Changing an antibody Fv against a Variovorax protein

The target is a carboxypeptidase regulatory-like domain-containing protein from Variovorax: MSSVQAFIISKNLRRALLVCACAAGAFGAQAQSAMPQWKGEGAVRYVCGGIGSDESNAIRAAMKDHPLALLFARADGAYLADVQVDIKGADGAPSLTWRASGPVCLVDIPAGRYTISATTTGGDAKSQSVTVGGGSKTASFRF

The starting Fv, numbered sequentially along each chain, is: VH: EVQLQQSGPELVKPGASVKVSCKASGYSFTNPAMYWVKQNHGESLEWIAYINGYLGKIFYNQKFQGKATVTLDKSSSTAFMHLNSLTSEDSAVYYCARLYDYFVFWGQGTLVTVSA VL: QAVVTQESALTTSPGETVTLTCRSSTGIGPFVVFVNWVQEKPDHLFSGLIGVDNYRNPGVPARFSGSLTGDKAVLTITGAQTEDEAIYFCALKEFNVWVFGGGTKLTVL

Predicted complex (target, then binder):
């Protein structure tokens, strides 16, 4: 939605200018950051990546600005992709299922309690309970 | 026992190429997680390339793109690194390192000397 | 890219406990899958010491232990021995990148 446009407009008014409110600084940032495109429905959005160095840098830079990050790796430190993710919320919190295209996902999700299940293409499955809210959290899944 | 056996030392002229091998034994080579590493004149270590067998991808340090090409032969449990257009700055000891289970294992190193 | 910093040199005596430190300029955050420690002895002999989750490689003596706190990884040698004289590198794996510290020369006198 558009909370970004109000923020950008106030900044540009002070410059006076020929300025175009590249108003959607979010648009510019997305193009410049090489961030993969966000997906999802309603209150749950996600973006996965981390295969290439540009994606990894973009995701690392963005992690502090998002409530939840998921990491998928084996014990030997090799990152995994194509992990099936199932987030189930408790007490009316939302749920969503997706296939993680890369080893790291950022997840925008309301505060609440969640059970996160991750399943590799080889059939190994792990689950974690996470309470979202009060800062950024990372859930690491080691297979 | 897990072992990584590298090919022997190379003495070559500027402009030549070399191919270093790293043969693994004592463990599964199905989805290897391996690095190639350069040791500059017995001092600093730099990663060159990373083989992520689980993703089926090979990643390069930007510094070595165009210089190094890594390949993997699962049937012989061997990784290879090809270095092209050699200069004296490529003279170094080159290592393969395998991440397996919780452990990191190192090959014995391959000395490459580029001399006119 | 992270910069990994280690003490350049440390001196200890047989039987003493010594700690080697490893710091990252960007911290050891959720992108760092693991920190590992490597011993280099003369003639470029590299041996893995500490790997994922501070596990010791097979055959590594129990006097070697690793730990992590905040932005710092620590290698502890409890009861150092003369054969522990070596160069010790820490390395951080962050995504596909493997960043090495400059190494610590440990002298045991």
């Amino acid at each position: 939605m558009s909370s970004v446009q109000a923020f950008i407009i106030s900044k540009n008014l002070r410059r006076a200018l020929l300025v175009c409110a590249c108003a959607a600084g979010a648009f510019g940032a997305q193009a410049q950051s090489a961030m993969p495109q966000w997906k999802g429905e309603g209150a749950v959005r996600y973006v996965c990546g981390g295969i290439g160095s540009d994606e990894s840098n973009a995701i690392r830079a963005a992690m502090k600005d998002h409530p939840l990050a998921l990491l998928f790796a084996r014990a030997d430190g090799a990152y995994l992709a194509d992990v099936q993710v199932d987030i189930k919320g408790a007490d009316g919190a939302p749920s969503l299922t997706w296939r993680a295209s890369g080893p790291v996902c950022l997840v925008d999700i309301p505060a609440g309690r969640y059970t996160i299940s991750a399943t590799t293409t080889g059939g190994d499955a792990k689950s974690q309970s996470v309470t979202v809210g009060g800062g950024s959290k990372t859930a690491s899944f080691r297979f | 026992e897990v072992q990584l056996q590298q090919s022997g030392p190379e003495l070559v002229k500027p402009g030549a190429s070399v191919k270093v091998s790293c043969k693994a034994s004592g463990y599964s080579f199905t989805n290897p997680a391996m690095y190639w590493v350069k040791q500059n004149h017995g001092e600093s270590l730099e990663w060159i390339a990373y083989i992520n067998g689980y993703l089926g991808k090979i990643f390069y340090n930007q510094k070595f793109q165009g210089k190094a090409t890594v390949t993997l032969d699962k049937s012989s449990s061997t990784a290879f690194m090809h270095l092209n257009s050699l200069t004296s700055e490529d003279s170094a000891v080159y290592y393969c390192a395998r991440l397996y289970d919780y452990f990191v294992f190192w090959g014995q190193g391959t000395l490459v000397t580029v001399s006119a | 890219q992270a910069v990994v910093t280690q003490e350049s040199a440390l001196t200890t005596s047989p039987g003493e406990t010594v700690t080697l430190t490893c710091r990252s300029s960007t911290g050891i955050g959720p992108f760092v899958v693991f920190v590992n420690w490597v011993q280099e002895k003369p003639d470029h002999l590299f041996s893995g010491l500490i790997g994922v989750d501070n596990y010791r490689n097979p055959g590594v003596p129990a006097r070697f232990s690793g730990s992590l706190t905040g932005d710092k990884a620590v290698l502890t040698i409890t009861g150092a021995q003369t054969e522990d004289e070596a160069i010790y590198f820490c390395a951080l794996k962050e995504f596909n990148v493997w960043v090495f510290g400059g190494g610590t020369k440990l002298t045991v006198l």

All structures and binding changes described here are computed predictions, not laboratory observations.

What does valine in place of heavy Phe59, in CDR-H2, do?

Result: The variant scores below the starting design, which remains the parent. Phe59 rests against target Ile51, whereas the variant has no reliably modelled binding position. Valine may be too short to cover that hydrophobic side chain.

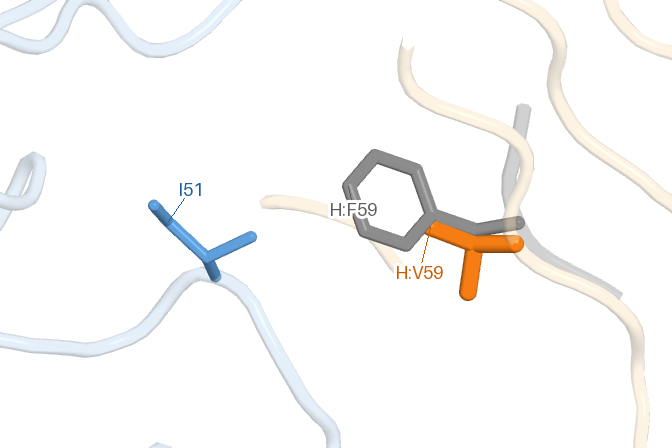
Valine (orange) in place of heavy Phe59 (gray), overlaid on the parent's pose, with target Ile51 (blue). Each close-up shows one of several predicted models, with close polar atoms joined by dashes; the text follows the consensus of the predictions, so the two can differ.

How does aspartate in place of light Glu94, in CDR-L3, fare?

Result: It is predicted to boost binding greatly, and the variant becomes the parent. Glutamate both lies against target Arg60 and forms a salt bridge with it; aspartate keeps just the bridge. The shorter acid may let the loops settle differently: heavy Leu55 gains target Ile51 and Tyr79, and light Phe31 gains target Leu70, although light Val33 loses target Tyr79 and Arg142.

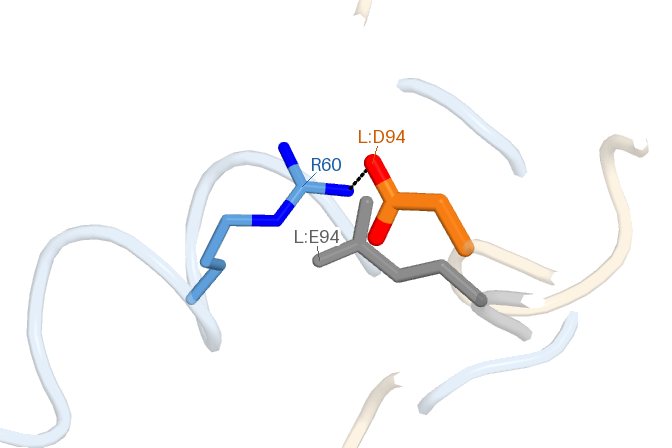
Aspartate in place of light Glu94, with target Arg60.

What about arginine in place of heavy Lys57 (CDR-H2) and tyrosine in place of heavy Leu99 (CDR-H3)?

Result: This pair scores far below the parent and is dropped. Arginine lies against target Ile51, which lysine only grazes, while tyrosine, like leucine, hardly reaches target Asp76. These contacts do not explain the loss.

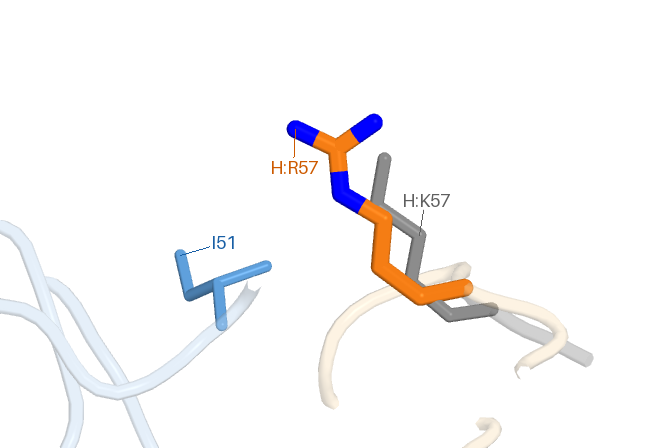
Arginine in place of heavy Lys57, with target Ile51.

What follows from phenylalanine in place of heavy Asn52 (CDR-H2) and aspartate in place of light Val52 (CDR-L2)?

Result: The changes are predicted to be highly deleterious, so the parent stays. Asn52 contacts target Ala78 and hydrogen-bonds to the backbone of target Tyr79, a bond that phenylalanine's ring cannot make. The variant docks differently, with Phe52 against target Pro67, Pro110, Val132 and Gly133. Light position 52 trades contact with target Asp76 for a salt bridge to target Lys137.

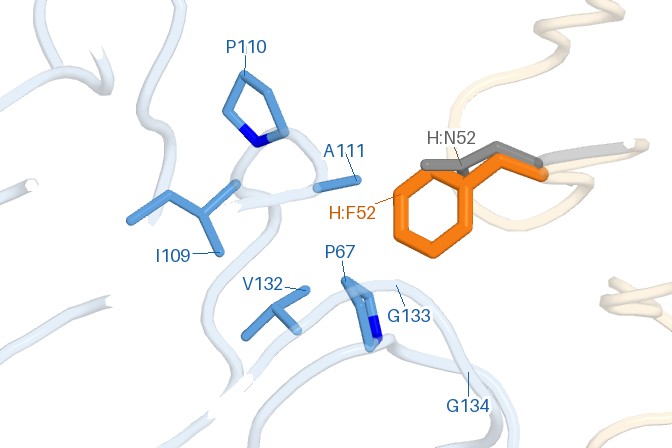
Phenylalanine in place of heavy Asn52, the parent overlaid on the new pose, with target Pro67, Pro110, Val132 and Gly133.

What happens with glycine in place of heavy Asp101 (CDR-H3) and arginine in place of light Lys93 (CDR-L3)?

Result: The variant is superior by the score, and both changes are kept. Heavy position 101 retains its backbone-to-backbone hydrogen bond with target Asp76, and light position 93 still bonds to the backbone of target Gly77. Removing a negative charge beside Asp76 may help, but neither change is tested alone.

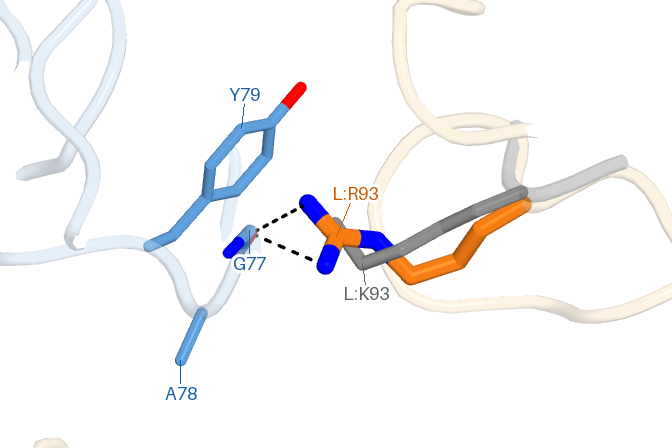
Arginine in place of light Lys93, with target Gly77, Ala78 and Tyr79.

How do threonine in place of heavy Val104 (CDR-H3) and aspartate in place of light Gly29 (CDR-L1) fare?

Result: Together they are predicted to be beneficial and are carried forward. Neither residue at heavy position 104 holds a lasting contact with the target, and Asp29 merely brushes target Met63, where glycine has no stable contact. Heavy Asn52 and Lys57 lose their packing with target Ala78 and Ile51, respectively. The contacts leave the gain unexplained.

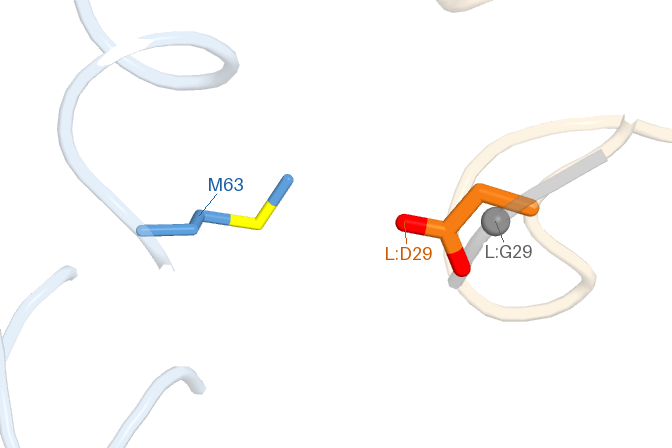
Aspartate in place of light Gly29, with target Met63.

What comes of phenylalanine in place of heavy Tyr54 (CDR-H2) and serine in place of light Arg93?

Result: The variant is far inferior by the score and is set aside. Without its hydroxyl, the ring keeps target Arg74 and Leu80 but loses Ala78. Serine, probably too short, loses the hydrogen bond to target Gly77. Light Asn96 also lets go of the target backbone at Gly50 and Ile51, and new light-chain contacts with target Tyr79 apparently fail to compensate.

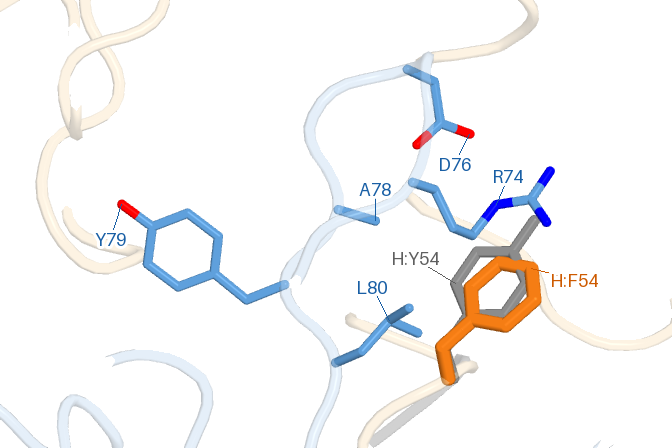
Phenylalanine in place of heavy Tyr54, with target Arg74, Ala78 and Leu80.

What about aspartate in place of light Phe31 (CDR-L1) and leucine in place of light Arg93?

Result: These are predicted to diminish binding sharply, and neither is kept. Phe31 covers a largely hydrophobic target patch of Met63, Ala69, Leu70, Leu71 and Thr138. Aspartate retains only Thr138 and adds a backbone hydrogen bond to target Ser140; its charge probably suits the patch poorly. Leucine's side chain cannot replace arginine's bond to target Gly77, so either change could be costly.

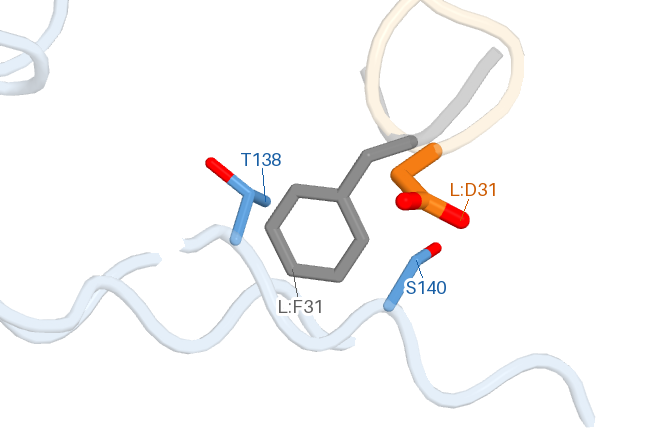
Aspartate in place of light Phe31, the parent overlaid on the new pose, with target Thr138 and Ser140.

What is the effect of leucine in place of heavy Tyr102 (CDR-H3) and lysine in place of light Asn96 (CDR-L3)?

Result: The variant scores far below the parent, which stays. Tyr102 leans on target Ala75, while Asn96 touches target Tyr79 and hydrogen-bonds to the target backbone at Gly50 and Ile51. Lysine may fit poorly where a compact amide sits, but the variant's placement is too uncertain to tell.

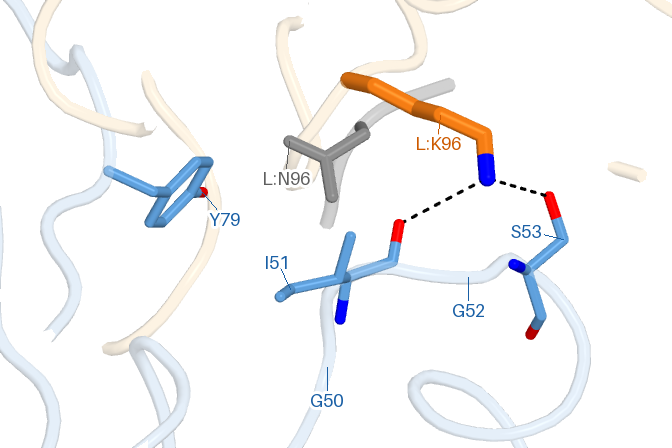
Lysine in place of light Asn96, with target Gly50, Ile51 and Tyr79.

What do glutamate in place of heavy Leu99 and lysine in place of light Arg93 do?

Result: They are predicted to be strongly deleterious and are discarded. Lysine preserves the bond to target Gly77. Glutamate presses against target Asp76, which leucine only skims, and light Asn96 loses target Ile51 and Tyr79. Repulsion between the acids may contribute, though it cannot explain the earlier Tyr99 variant, and losing arginine may also matter.

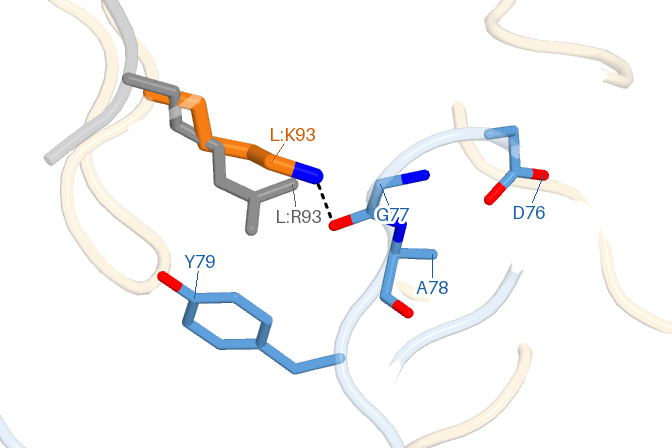
Lysine in place of light Arg93, with target Asp76, Gly77, Ala78 and Tyr79.

How about arginine in place of heavy Tyr54 and valine in place of light Phe95 (CDR-L3)?

Result: By the score this variant is far inferior, leaving the parent unchanged. Tyr54 lies against target Arg74, Ala78 and Leu80, and Phe95 spans target Gly50, Ser56, Arg60, Tyr79 and Val104. Replacing both rings plausibly removes broad packing surfaces, although no dependable model of the complex emerges to show it.

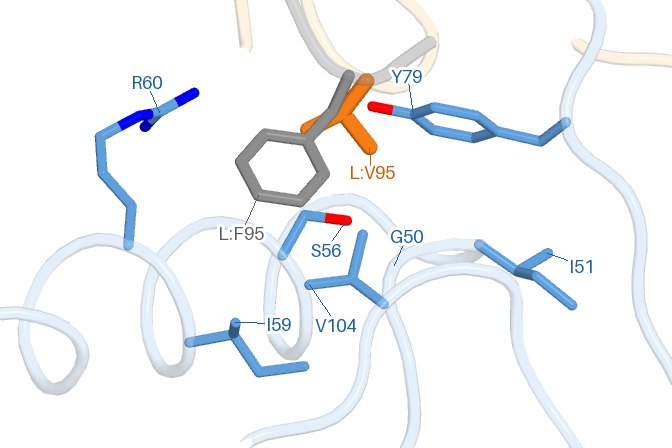
Valine in place of light Phe95, overlaid on the parent's pose, with target Gly50, Ser56, Arg60, Tyr79 and Val104.

What follows from glutamine in place of heavy Leu55 (CDR-H2) and aspartate in place of light Asn96?

Result: The pair is predicted to diminish binding greatly and is not retained. Leucine nestles against target Tyr79, Leu80 and Ala81; glutamine keeps only Tyr79, adding a hydrogen bond to its backbone. Aspartate loses asparagine's bonds to target Gly50 and Ile51, perhaps because a carboxylate cannot donate hydrogen bonds as an amide can.

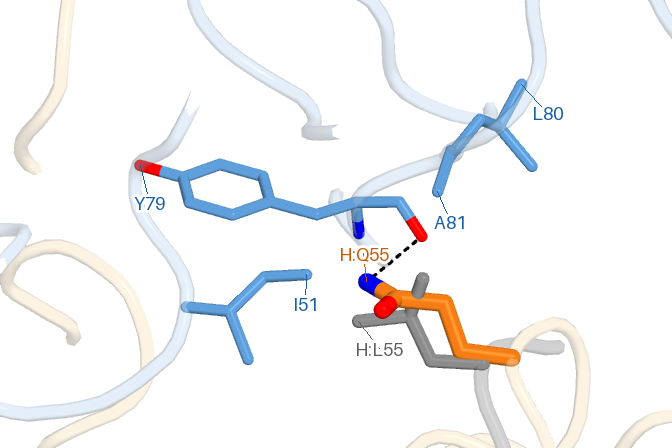
Glutamine in place of heavy Leu55, with target Ile51, Tyr79, Leu80 and Ala81.

What happens with serine in place of heavy Gly101 and arginine in place of heavy Tyr102?

Result: The variant scores above the parent and replaces it. Serine keeps the backbone hydrogen bond with target Asp76, and arginine takes over tyrosine's contact with target Ala75. Arginine also brings a positive charge close to target Arg142, which is normally unfavorable, so the contacts do not account for the improvement.

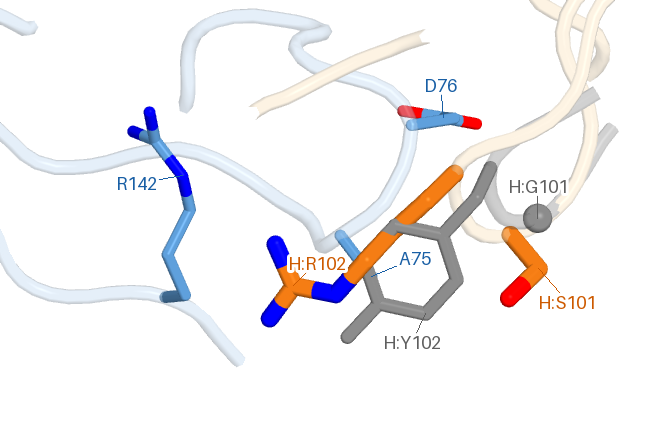
Serine in place of heavy Gly101 and arginine in place of heavy Tyr102, with target Ala75, Asp76 and Arg142.

What comes of serine in place of light Phe31 and tyrosine in place of light Asp94?

Result: This variant scores far below the parent and is dropped. Serine is probably too small and polar to cover the patch around target Met63 and Leu70, and tyrosine lacks the charge for a salt bridge with target Arg60. Both explanations are inferences, since the variant cannot be placed reliably on the target.

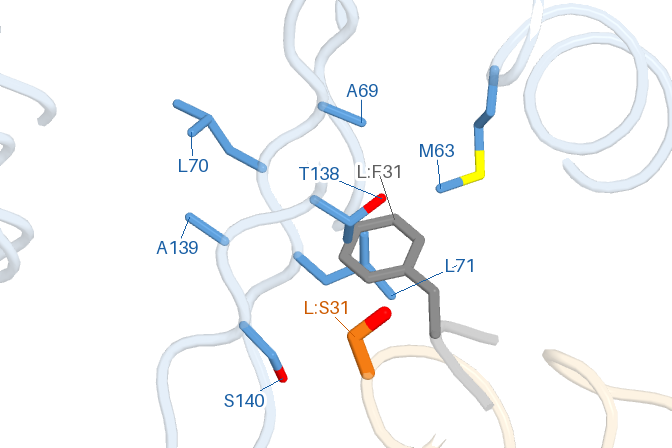
Serine in place of light Phe31, with target Met63, Ala69, Leu70, Leu71 and Thr138.

The best design overall carries heavy Ser101, Arg102 and Thr104 with light Asp29, Arg93 and Asp94. It scores far above the start, and its interface is predicted with confidence. Its sequence is: VH: EVQLQQSGPELVKPGASVKVSCKASGYSFTNPAMYWVKQNHGESLEWIAYINGYLGKIFYNQKFQGKATVTLDKSSSTAFMHLNSLTSEDSAVYYCARLYSRFTFWGQGTLVTVSA VL: QAVVTQESALTTSPGETVTLTCRSSTGIDPFVVFVNWVQEKPDHLFSGLIGVDNYRNPGVPARFSGSLTGDKAVLTITGAQTEDEAIYFCALRDFNVWVFGGGTKLTVL

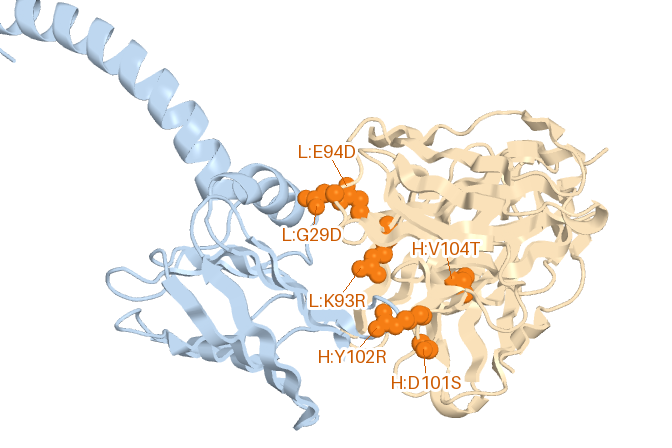
The final complex, with the target pale blue, the binder pale orange and side chains that differ from the start as orange spheres.

For this target, the predictions favor aromatic rings at light positions 31 and 95, the first on the hydrophobic patch around target Met63 and Leu70, the second between target Arg60 and Tyr79. They also favor heavy Tyr54, Leu55 and Phe59 covering target Leu80 and Ile51. Among polar groups, they prefer a short acid at light 94 for target Arg60, and hydrogen-bonding side chains for the target's exposed backbone: light Arg93, light Asn96 and heavy Asn52. Heavy 101 bonds through its own backbone, and the higher-scoring designs have a small, uncharged residue there.

The predictions argue against shrinking the hydrophobic anchors or making them polar, removing the backbone hydrogen bonds and, more tentatively, placing acids beside target Asp76. Only the preferences for light Asp94 and heavy Phe59 rest on single changes; the others are inferred from pairs.